Student: An exposed leucine sits on a helix of this bacterial DUF302 domain-containing protein, beside a strand, and a nanobody is modelled over both.

The target sequence is: MASSFYTVESKLSAADAAKRLQEAVLKEKYGVIDVLNLKQIMAGKGVTYDDEAIVVSVCEPNYARKFLTLENTVASCLPCRISVTSRRGKTYISLPLPSAMFGLFSNGELAKAGAETEAALKRMVDAAKA

The starting nanobody is: QVQLVESGGGSVQAGGSLRLSCAASGVTGSIRQMGWFRQAPGKQREFVAAILSILDSTFYADSVKGRFTITRDNAKNTMYLQMDSLKPEDTAVYYCNAFEKDSSGNMQQYWGQGTQVTVSS

Structure prediction before any mutation:
Amino acid sequence: MASSFYTVESKLSAADAAKRLQEAVLKEKYGVIDVLNLKQIMAGKGVTYDDEAIVVSVCEPNYARKFLTLENTVASCLPCRISVTSRRGKTYISLPLPSAMFGLFSNGELAKAGAETEAALKRMVDAAKA
Amino acid sequence: QVQLVESGGGSVQAGGSLRLSCAASGVTGSIRQMGWFRQAPGKQREFVAAILSILDSTFYADSVKGRFTITRDNAKNTMYLQMDSLKPEDTAVYYCNAFEKDSSGNMQQYWGQGTQVTVSS
């Protein structure tokens, strides 16, 4: 079974990798819609989490419109969310691949359109490795 | 519909300074991200700097860090790029870029027409 995620280890801290990832998103002319620090959010609600978990939400609006035109219910999978997490002192960057995620909709044209964005998304992830 | 108008371009000798402005008009929602790209003759358009509404976070290309400063006046939907210690390699057409979350909640991307910056040695 093909992997649904593109995951890499980063040499950077989670905070620095998330910053580098945002720079790469901007260089690709994508928008950074949101940055969620889940550790901080949980801490603010009295829940302790000892690792880092950061979610960077990214969007290219013309692709978003293309996806929604092909399959309106794809909205529940948008925007693309890239995680920057830590475990045992190591930082990981994980991208859910659009071609795999959009497979949930059984829509071949949607899966093809999603695949068009994967090269740019992978470049963003790779830029944050170091 | 959002329109972006750049100003402040011109000619300057190396070591000089310029300040670019980008004014956004026709905004029906909120501007979430603004930035600058540049394109020198024969080259691809490249990222220069950006400012996000999230914590007013700023980002710079390595080639301009420490020399350029991006700021934003949210009340005017206007972004500025202060360019100090200019070098001939900064010569390019500078384009303003913005992302708006419109009144319907959809993200839209806009580009300006560009302003020329020329740095002579």
């Amino acid at each position: 079974m093909a992997s649904s995620f593109y995951t890499v280890e980063s040499k950077l801290s989670a905070a620095d990798a998330a910053k580098r990832l945002q720079e790469a998103v901007l260089k690709e002319k994508y928008g950074v819609i949101d940055v969620l620090n889940l550790k901080q959010i949980m801490a603010g609600k009295g829940v302790t989490y000892d690792d880092e978990a950061i979610v960077v939400s990214v969007c290219e609006p013309n692709y978003a419109r293309k996806f929604l035109t092909l399959e309106n219910t794809v909205a529940s999978c948008l925007p693309c969310r890239i995680s920057v997490t830590s475990r045992r002192g190591k930082t990981y960057i994980s991208l859910p691949l659009p071609s795999a995620m959009f497979g949930l909709f059984s829509n071949g044209e949607l899966a093809k359109a999603g695949a068009e964005t994967e090269a740019a998304l992978k470049r963003m992830v790779d830029a944050a490795k170091a | 519909q959002v329109q972006l108008v750049e100003s402040g371009g011109g000619s300057v000798q190396a070591g000089g300074s310029l300040r670019l402005s980008c004014a956004a008009s026709g905004v029906t929602g909120s501007i979430r991200q603004m930035g600058w790209f540049r394109q020198a003759p024969g080259k691809q358009r490249e990222f220069v700097a950006a400012i996000l509404s999230i914590l007013d976070s700023t980002f710079y290309a390595d080639s301009v860090k420490g020399r350029f400063t991006i700021t934003r006046d949210n009340a005017k939907n206007t972004m500025y790029l202060q360019m100090d210690s200019l070098k001939p390699e900064d010569t390019a057409v500078y384009y303003c870029n913005a992302f708006e979350k419109d009144s319907s909640g959809n993200m839209q991307q806009y580009w300006g027409q560009g302003t020329q910056v020329t740095v002579s040695s």

How is each swap judged?

Tutor: Structures and outcomes alike are computed rather than measured, with each effect resting on how a model rates the predicted interface. Each trial is compared with the baseline, the best design so far. Numbering runs sequentially along each chain, not by an antibody scheme, and that target leucine is L26.

Student: The first trial is F59→Y in the binder's CDR2, where the phenylalanine lies against target helix residues K19, Q22, E23 and L26. What does a hydroxyl do?

Tutor: Predicted binding is far weaker. The model cannot place the variant reliably, so there are no contacts to explain it, though burying a hydroxyl without a partner may be costly.

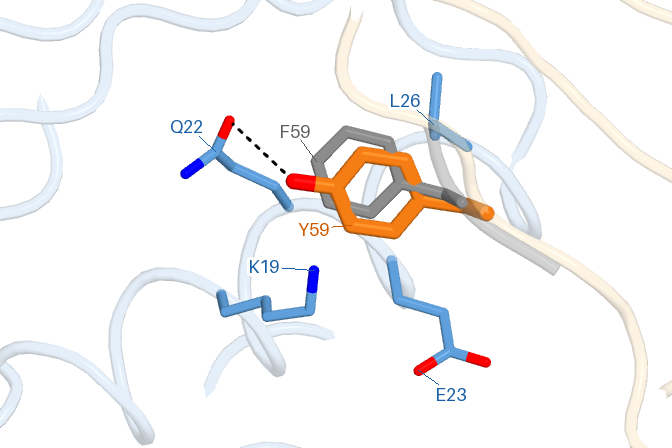
F59→Y, with the old side chain gray, the new one orange, and target K19, Q22, E23 and L26 blue. Throughout, dashed lines are the polar contacts of just the one model drawn; the description keeps to bonds found in a majority of the models.

Student: Binder L52, also in CDR2, rests on V32 of the target strand. What about L52→F?

Tutor: It is predicted to impair binding severely. No dependable pose emerges, perhaps because the ring needs more room than the leucine.

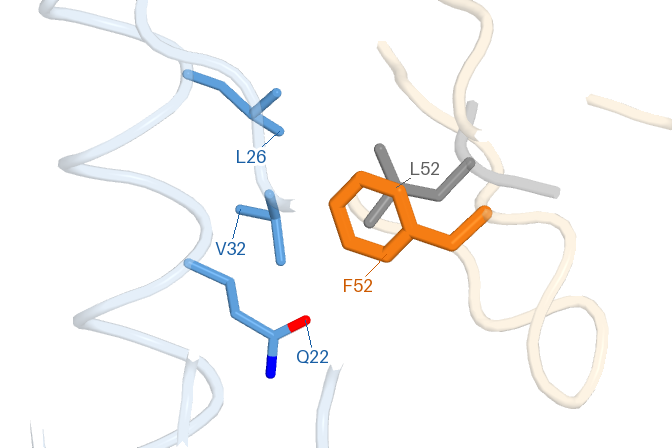
L52→F beside target Q22, L26 and V32.

Student: Further along CDR2, I54 touches target D34. How does I54→V fare?

Tutor: The swap is predicted to be neutral and is not kept. Valine touches target V35 instead, plausibly an even trade.

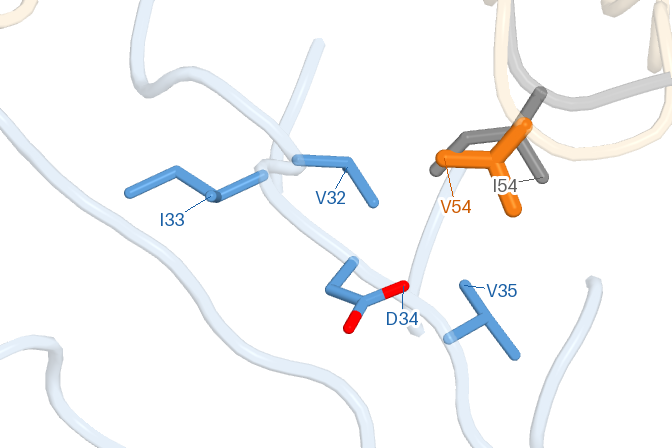
I54→V with target V32, I33, D34 and V35.

Student: In CDR3, F99 meets target Y30, G31 and P61. What happens with F99→L?

Tutor: Predicted binding is much weaker, with no trustworthy arrangement of the chains. Glycine leaves the target backbone exposed, and a flat ring probably covers it better than a branched side chain.

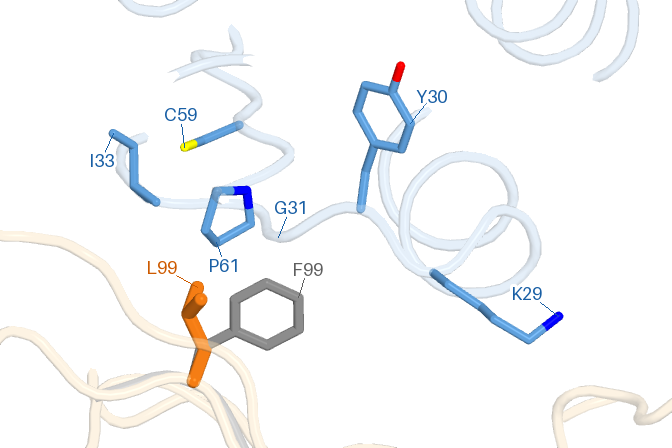
F99→L among target K29, Y30, G31, I33, C59 and P61.

Student: Q33 in CDR1 contacts target L26 and hydrogen-bonds to the backbone of target V32. And Q33→M?

Tutor: That is predicted to be strongly deleterious, and the nanobody's placement becomes uncertain. Methionine has a similar length but no amide, so the missing hydrogen bond is a likely cause.

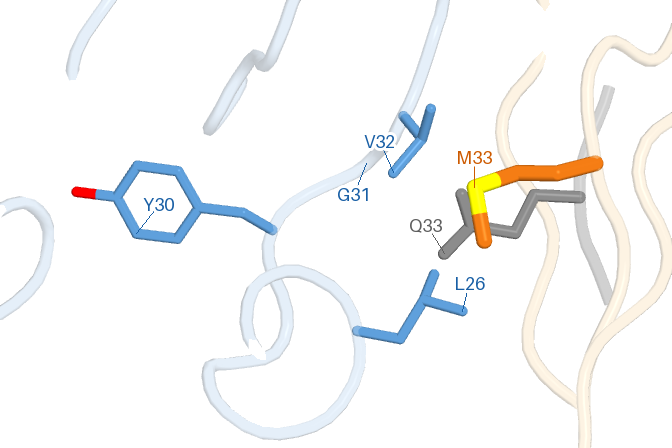
Q33→M near target L26, Y30, G31 and V32.

Student: Its CDR1 neighbour R32 only grazes target I33. What does R32→F do?

Tutor: It is predicted to improve binding and becomes the baseline. The ring settles on target V32 and I33. In CDR3, M107 gains contact with target C59 and P61, and Q109 gains a hydrogen bond to the backbone of target K29. This nonpolar stretch of strand probably suits a ring better than a charge.

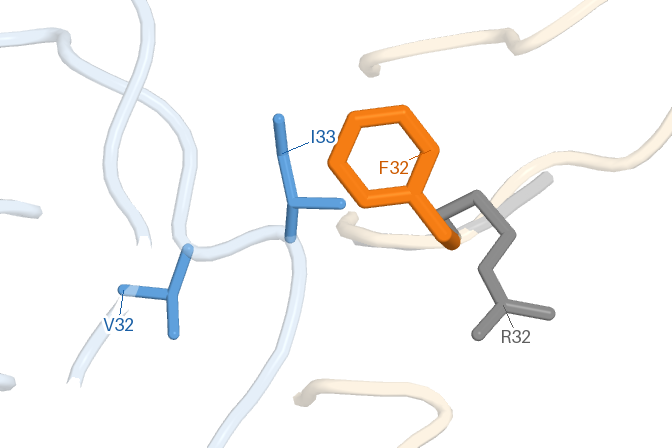
R32→F beside target V32 and I33.

Student: With binder F32 in place, L52→F comes up again, replacing the leucine on target V32. What is the result?

Tutor: Once more, predicted binding is far weaker and the pose is unresolved. The repeat suggests that space here is limited in both backgrounds.

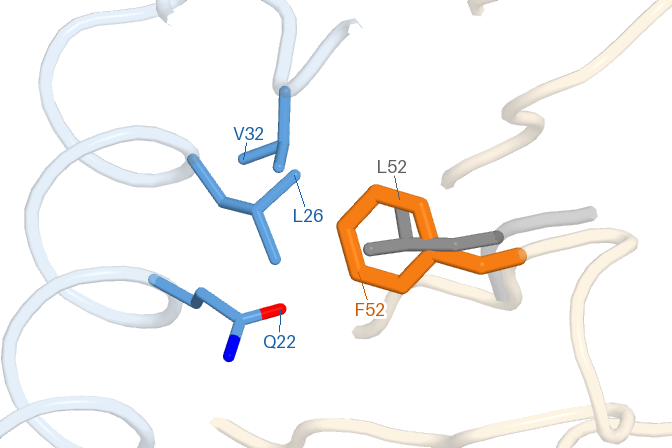
L52→F with target Q22, L26 and V32.

Student: What if F32→M replaces the binder's ring on target V32 and I33?

Tutor: The swap is predicted to diminish binding. Methionine merely brushes target I33, and although binder Q109 gains contact with target P61, that apparently cannot replace the ring's packing.

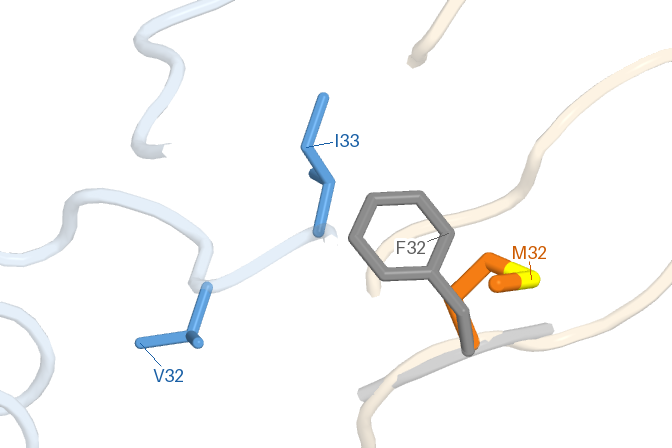
F32→M next to target V32 and I33.

Student: Back at binder F59, which spans target K19, Q22, E23 and L26, how does F59→V do?

Tutor: Predicted binding is weaker. Valine reaches only E23 and L26 of those. Binder R45 and L55 pick up target K29 and V35 respectively, but binder I54 leaves target D34, and the backbone of binder T58 loses its hydrogen bond to target K19. Valine seems too small to cover the helix face.

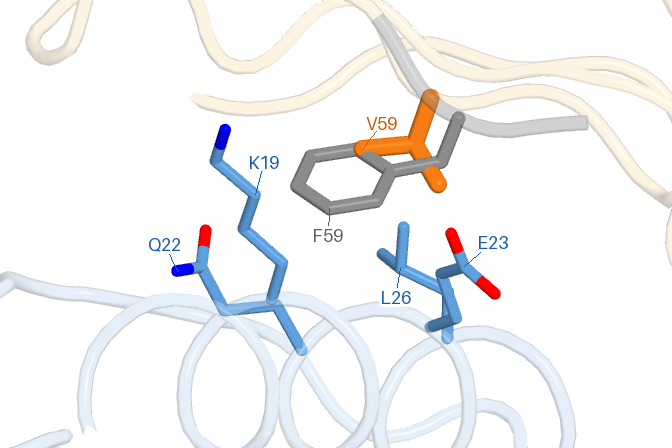
F59→V against target K19, Q22, E23 and L26.

Student: F99→K puts a lysine where the binder's ring meets target Y30, G31 and P61. What follows?

Tutor: It is predicted to impair binding greatly, and the model settles on no clear pose. Taken with the leucine trial, this suggests a need for an aromatic face.

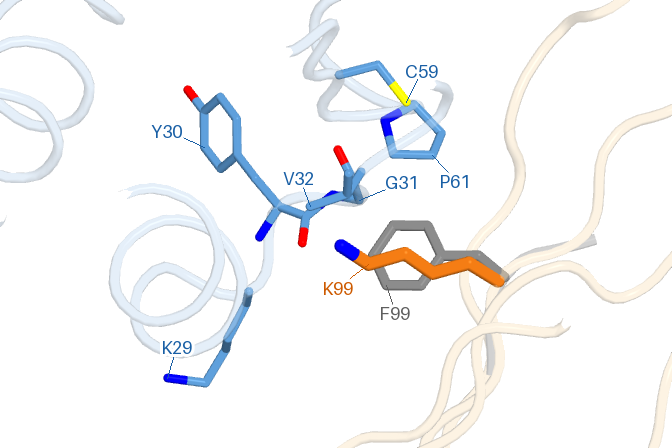
F99→K laid onto the earlier design's pose, with target K29, Y30, G31, V32, C59 and P61.

Student: And F32→I, at the binder position lying on target V32 and I33?

Tutor: That is predicted to be deleterious. Isoleucine holds no consistent contact with the target, and the contacts that binder M107 and Q109 gained with F32 disappear. As with methionine, being hydrophobic does not appear to be enough.

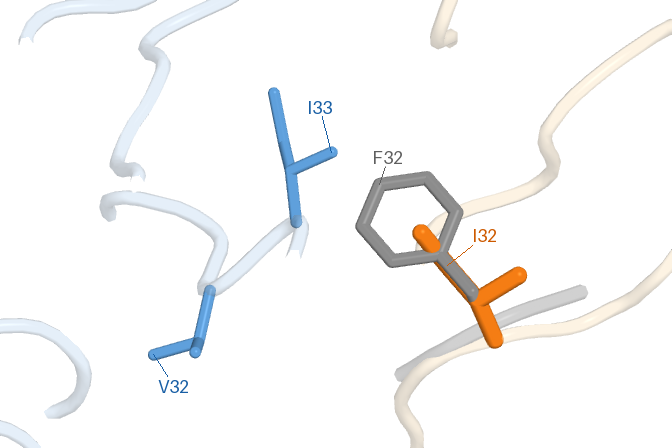
F32→I near target V32 and I33.

Student: F59→K brings a positive charge to the binder position facing target K19, Q22, E23 and L26. How does it compare?

Tutor: Predicted binding is weaker than the baseline's. Lysine keeps only target Q22 and L26, with no salt bridge to E23. Binder T58 loses its bond to target K19, while binder R45 and Q109 gain target K29 and P61 respectively. A flexible chain probably covers the helix less well than the ring.

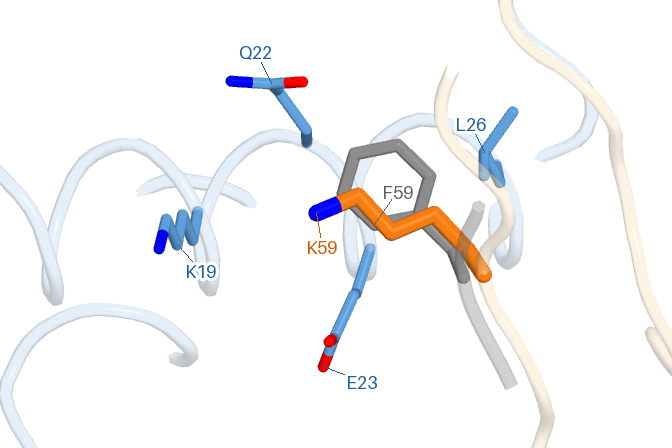
F59→K beside target K19, Q22, E23 and L26.

Student: I54→V returns, now alongside binder F32, with the isoleucine on target D34. What happens here?

Tutor: It is predicted to boost binding and joins the baseline. Valine touches both D34 and V35 of the target, and binder L52 reaches target L26, although binder T58 loses its bond to target K19. The smaller side chain may let CDR2 settle differently in this background, so a once-neutral swap can deserve another look.

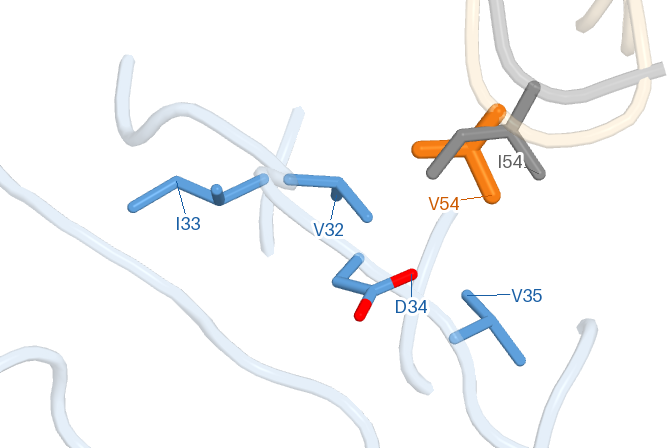
I54→V along target V32, I33, D34 and V35.

Student: Q108 in CDR3 just skims target P61 and R65. What about Q108→F?

Tutor: Predicted binding is essentially unchanged, so glutamine stays. The ring hardly reaches target P61, and binder Q109 loses its bond to the backbone of target K29. The position is probably too peripheral for a ring to help.

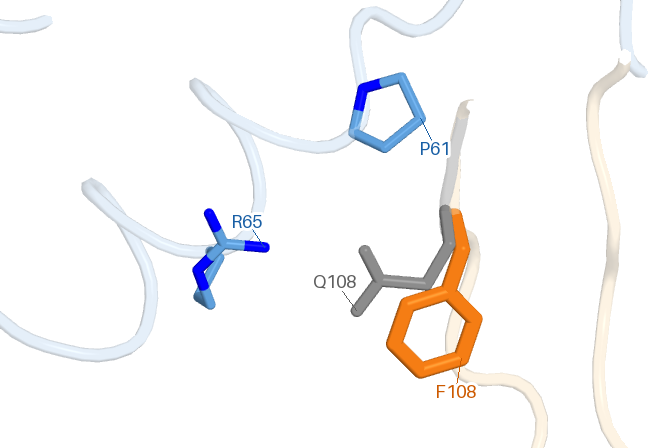
Q108→F near target P61 and R65.

Student: On the baseline carrying F32 and V54, what does F59→K do in place of the ring on target K19, Q22, E23 and L26?

Tutor: Here it is predicted to diminish binding sharply. Lysine touches target Q22, E23 and L26 but not K19, and binder Q109 loses its bond to target K29. Losing the ring is again the likely problem, though the contacts do not explain the larger penalty.

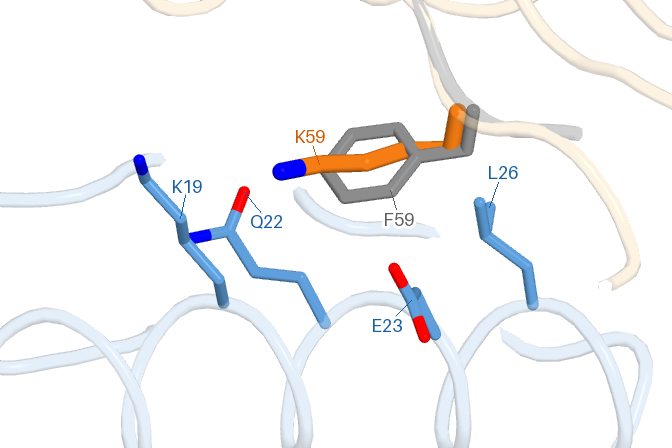
F59→K with target K19, Q22, E23 and L26.

Student: Binder Q33 now lies against target L26 and G31 and hydrogen-bonds to the target backbone at Y30 and V32. How does Q33→D turn out?

Tutor: Predicted binding is far weaker. Only the bond to target V32 survives. Aspartate is shorter and, when charged, cannot donate a hydrogen bond. Together with methionine, it suggests that both reach and the amide matter.

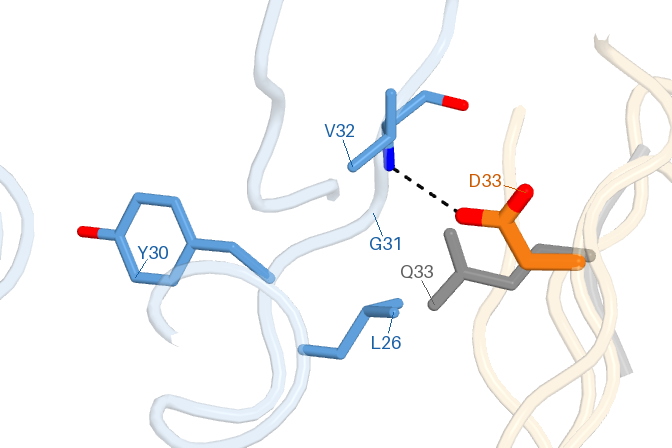
Q33→D among target L26, Y30, G31 and V32.

Student: A50 in CDR2 touches target L26. What does A50→L bring?

Tutor: It is predicted to be highly deleterious, and no convincing complex forms in the model. Alanine probably already fills the space available against that leucine.

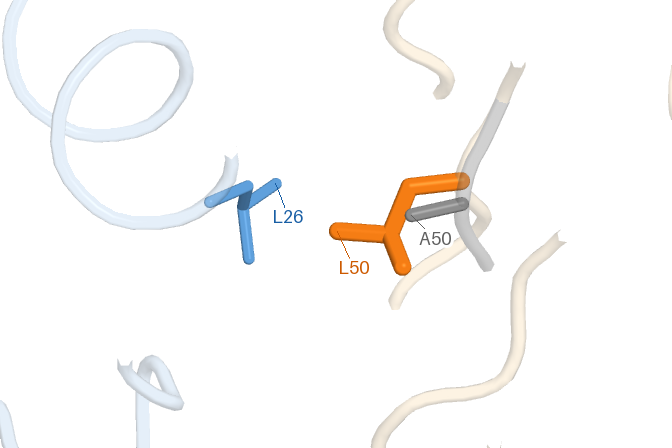
A50→L next to target L26.

Student: Which design comes out best overall?

Tutor: The one carrying R32→F and I54→V. Its predicted binding is far stronger than the starting nanobody's, although confidence in the modelled interface is only moderate.

Its sequence is: QVQLVESGGGSVQAGGSLRLSCAASGVTGSIFQMGWFRQAPGKQREFVAAILSVLDSTFYADSVKGRFTITRDNAKNTMYLQMDSLKPEDTAVYYCNAFEKDSSGNMQQYWGQGTQVTVSS

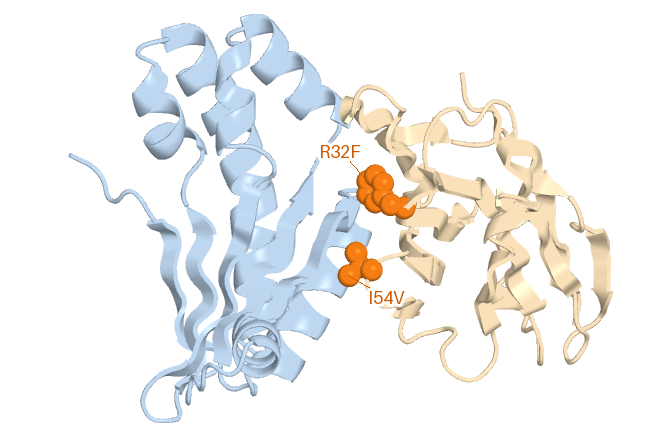
The final complex, with the target pale blue, the binder pale orange, and the side chains from R32→F and I54→V as orange spheres.

Student: So what does this target want from a binder?

Tutor: The predictions favor phenylalanine at binder position 59 across the helix, at 99 over target Y30, G31 and P61, and at 32 on target V32 and I33. They also favor binder Q33 for hydrogen bonds to the target backbone, a small A50 and a medium-sized L52 around target L26, and valine at 54 once F32 is present. Framework residues F37, F47 and W111, with M107 and Q109 in CDR3, complete the modelled interface, but no swap tests them. The predictions argue against extra bulk at binder 50 or 52, losing the amide at 33, adding a hydroxyl at 59, and trading the rings at 32, 59 or 99 for aliphatic or charged side chains.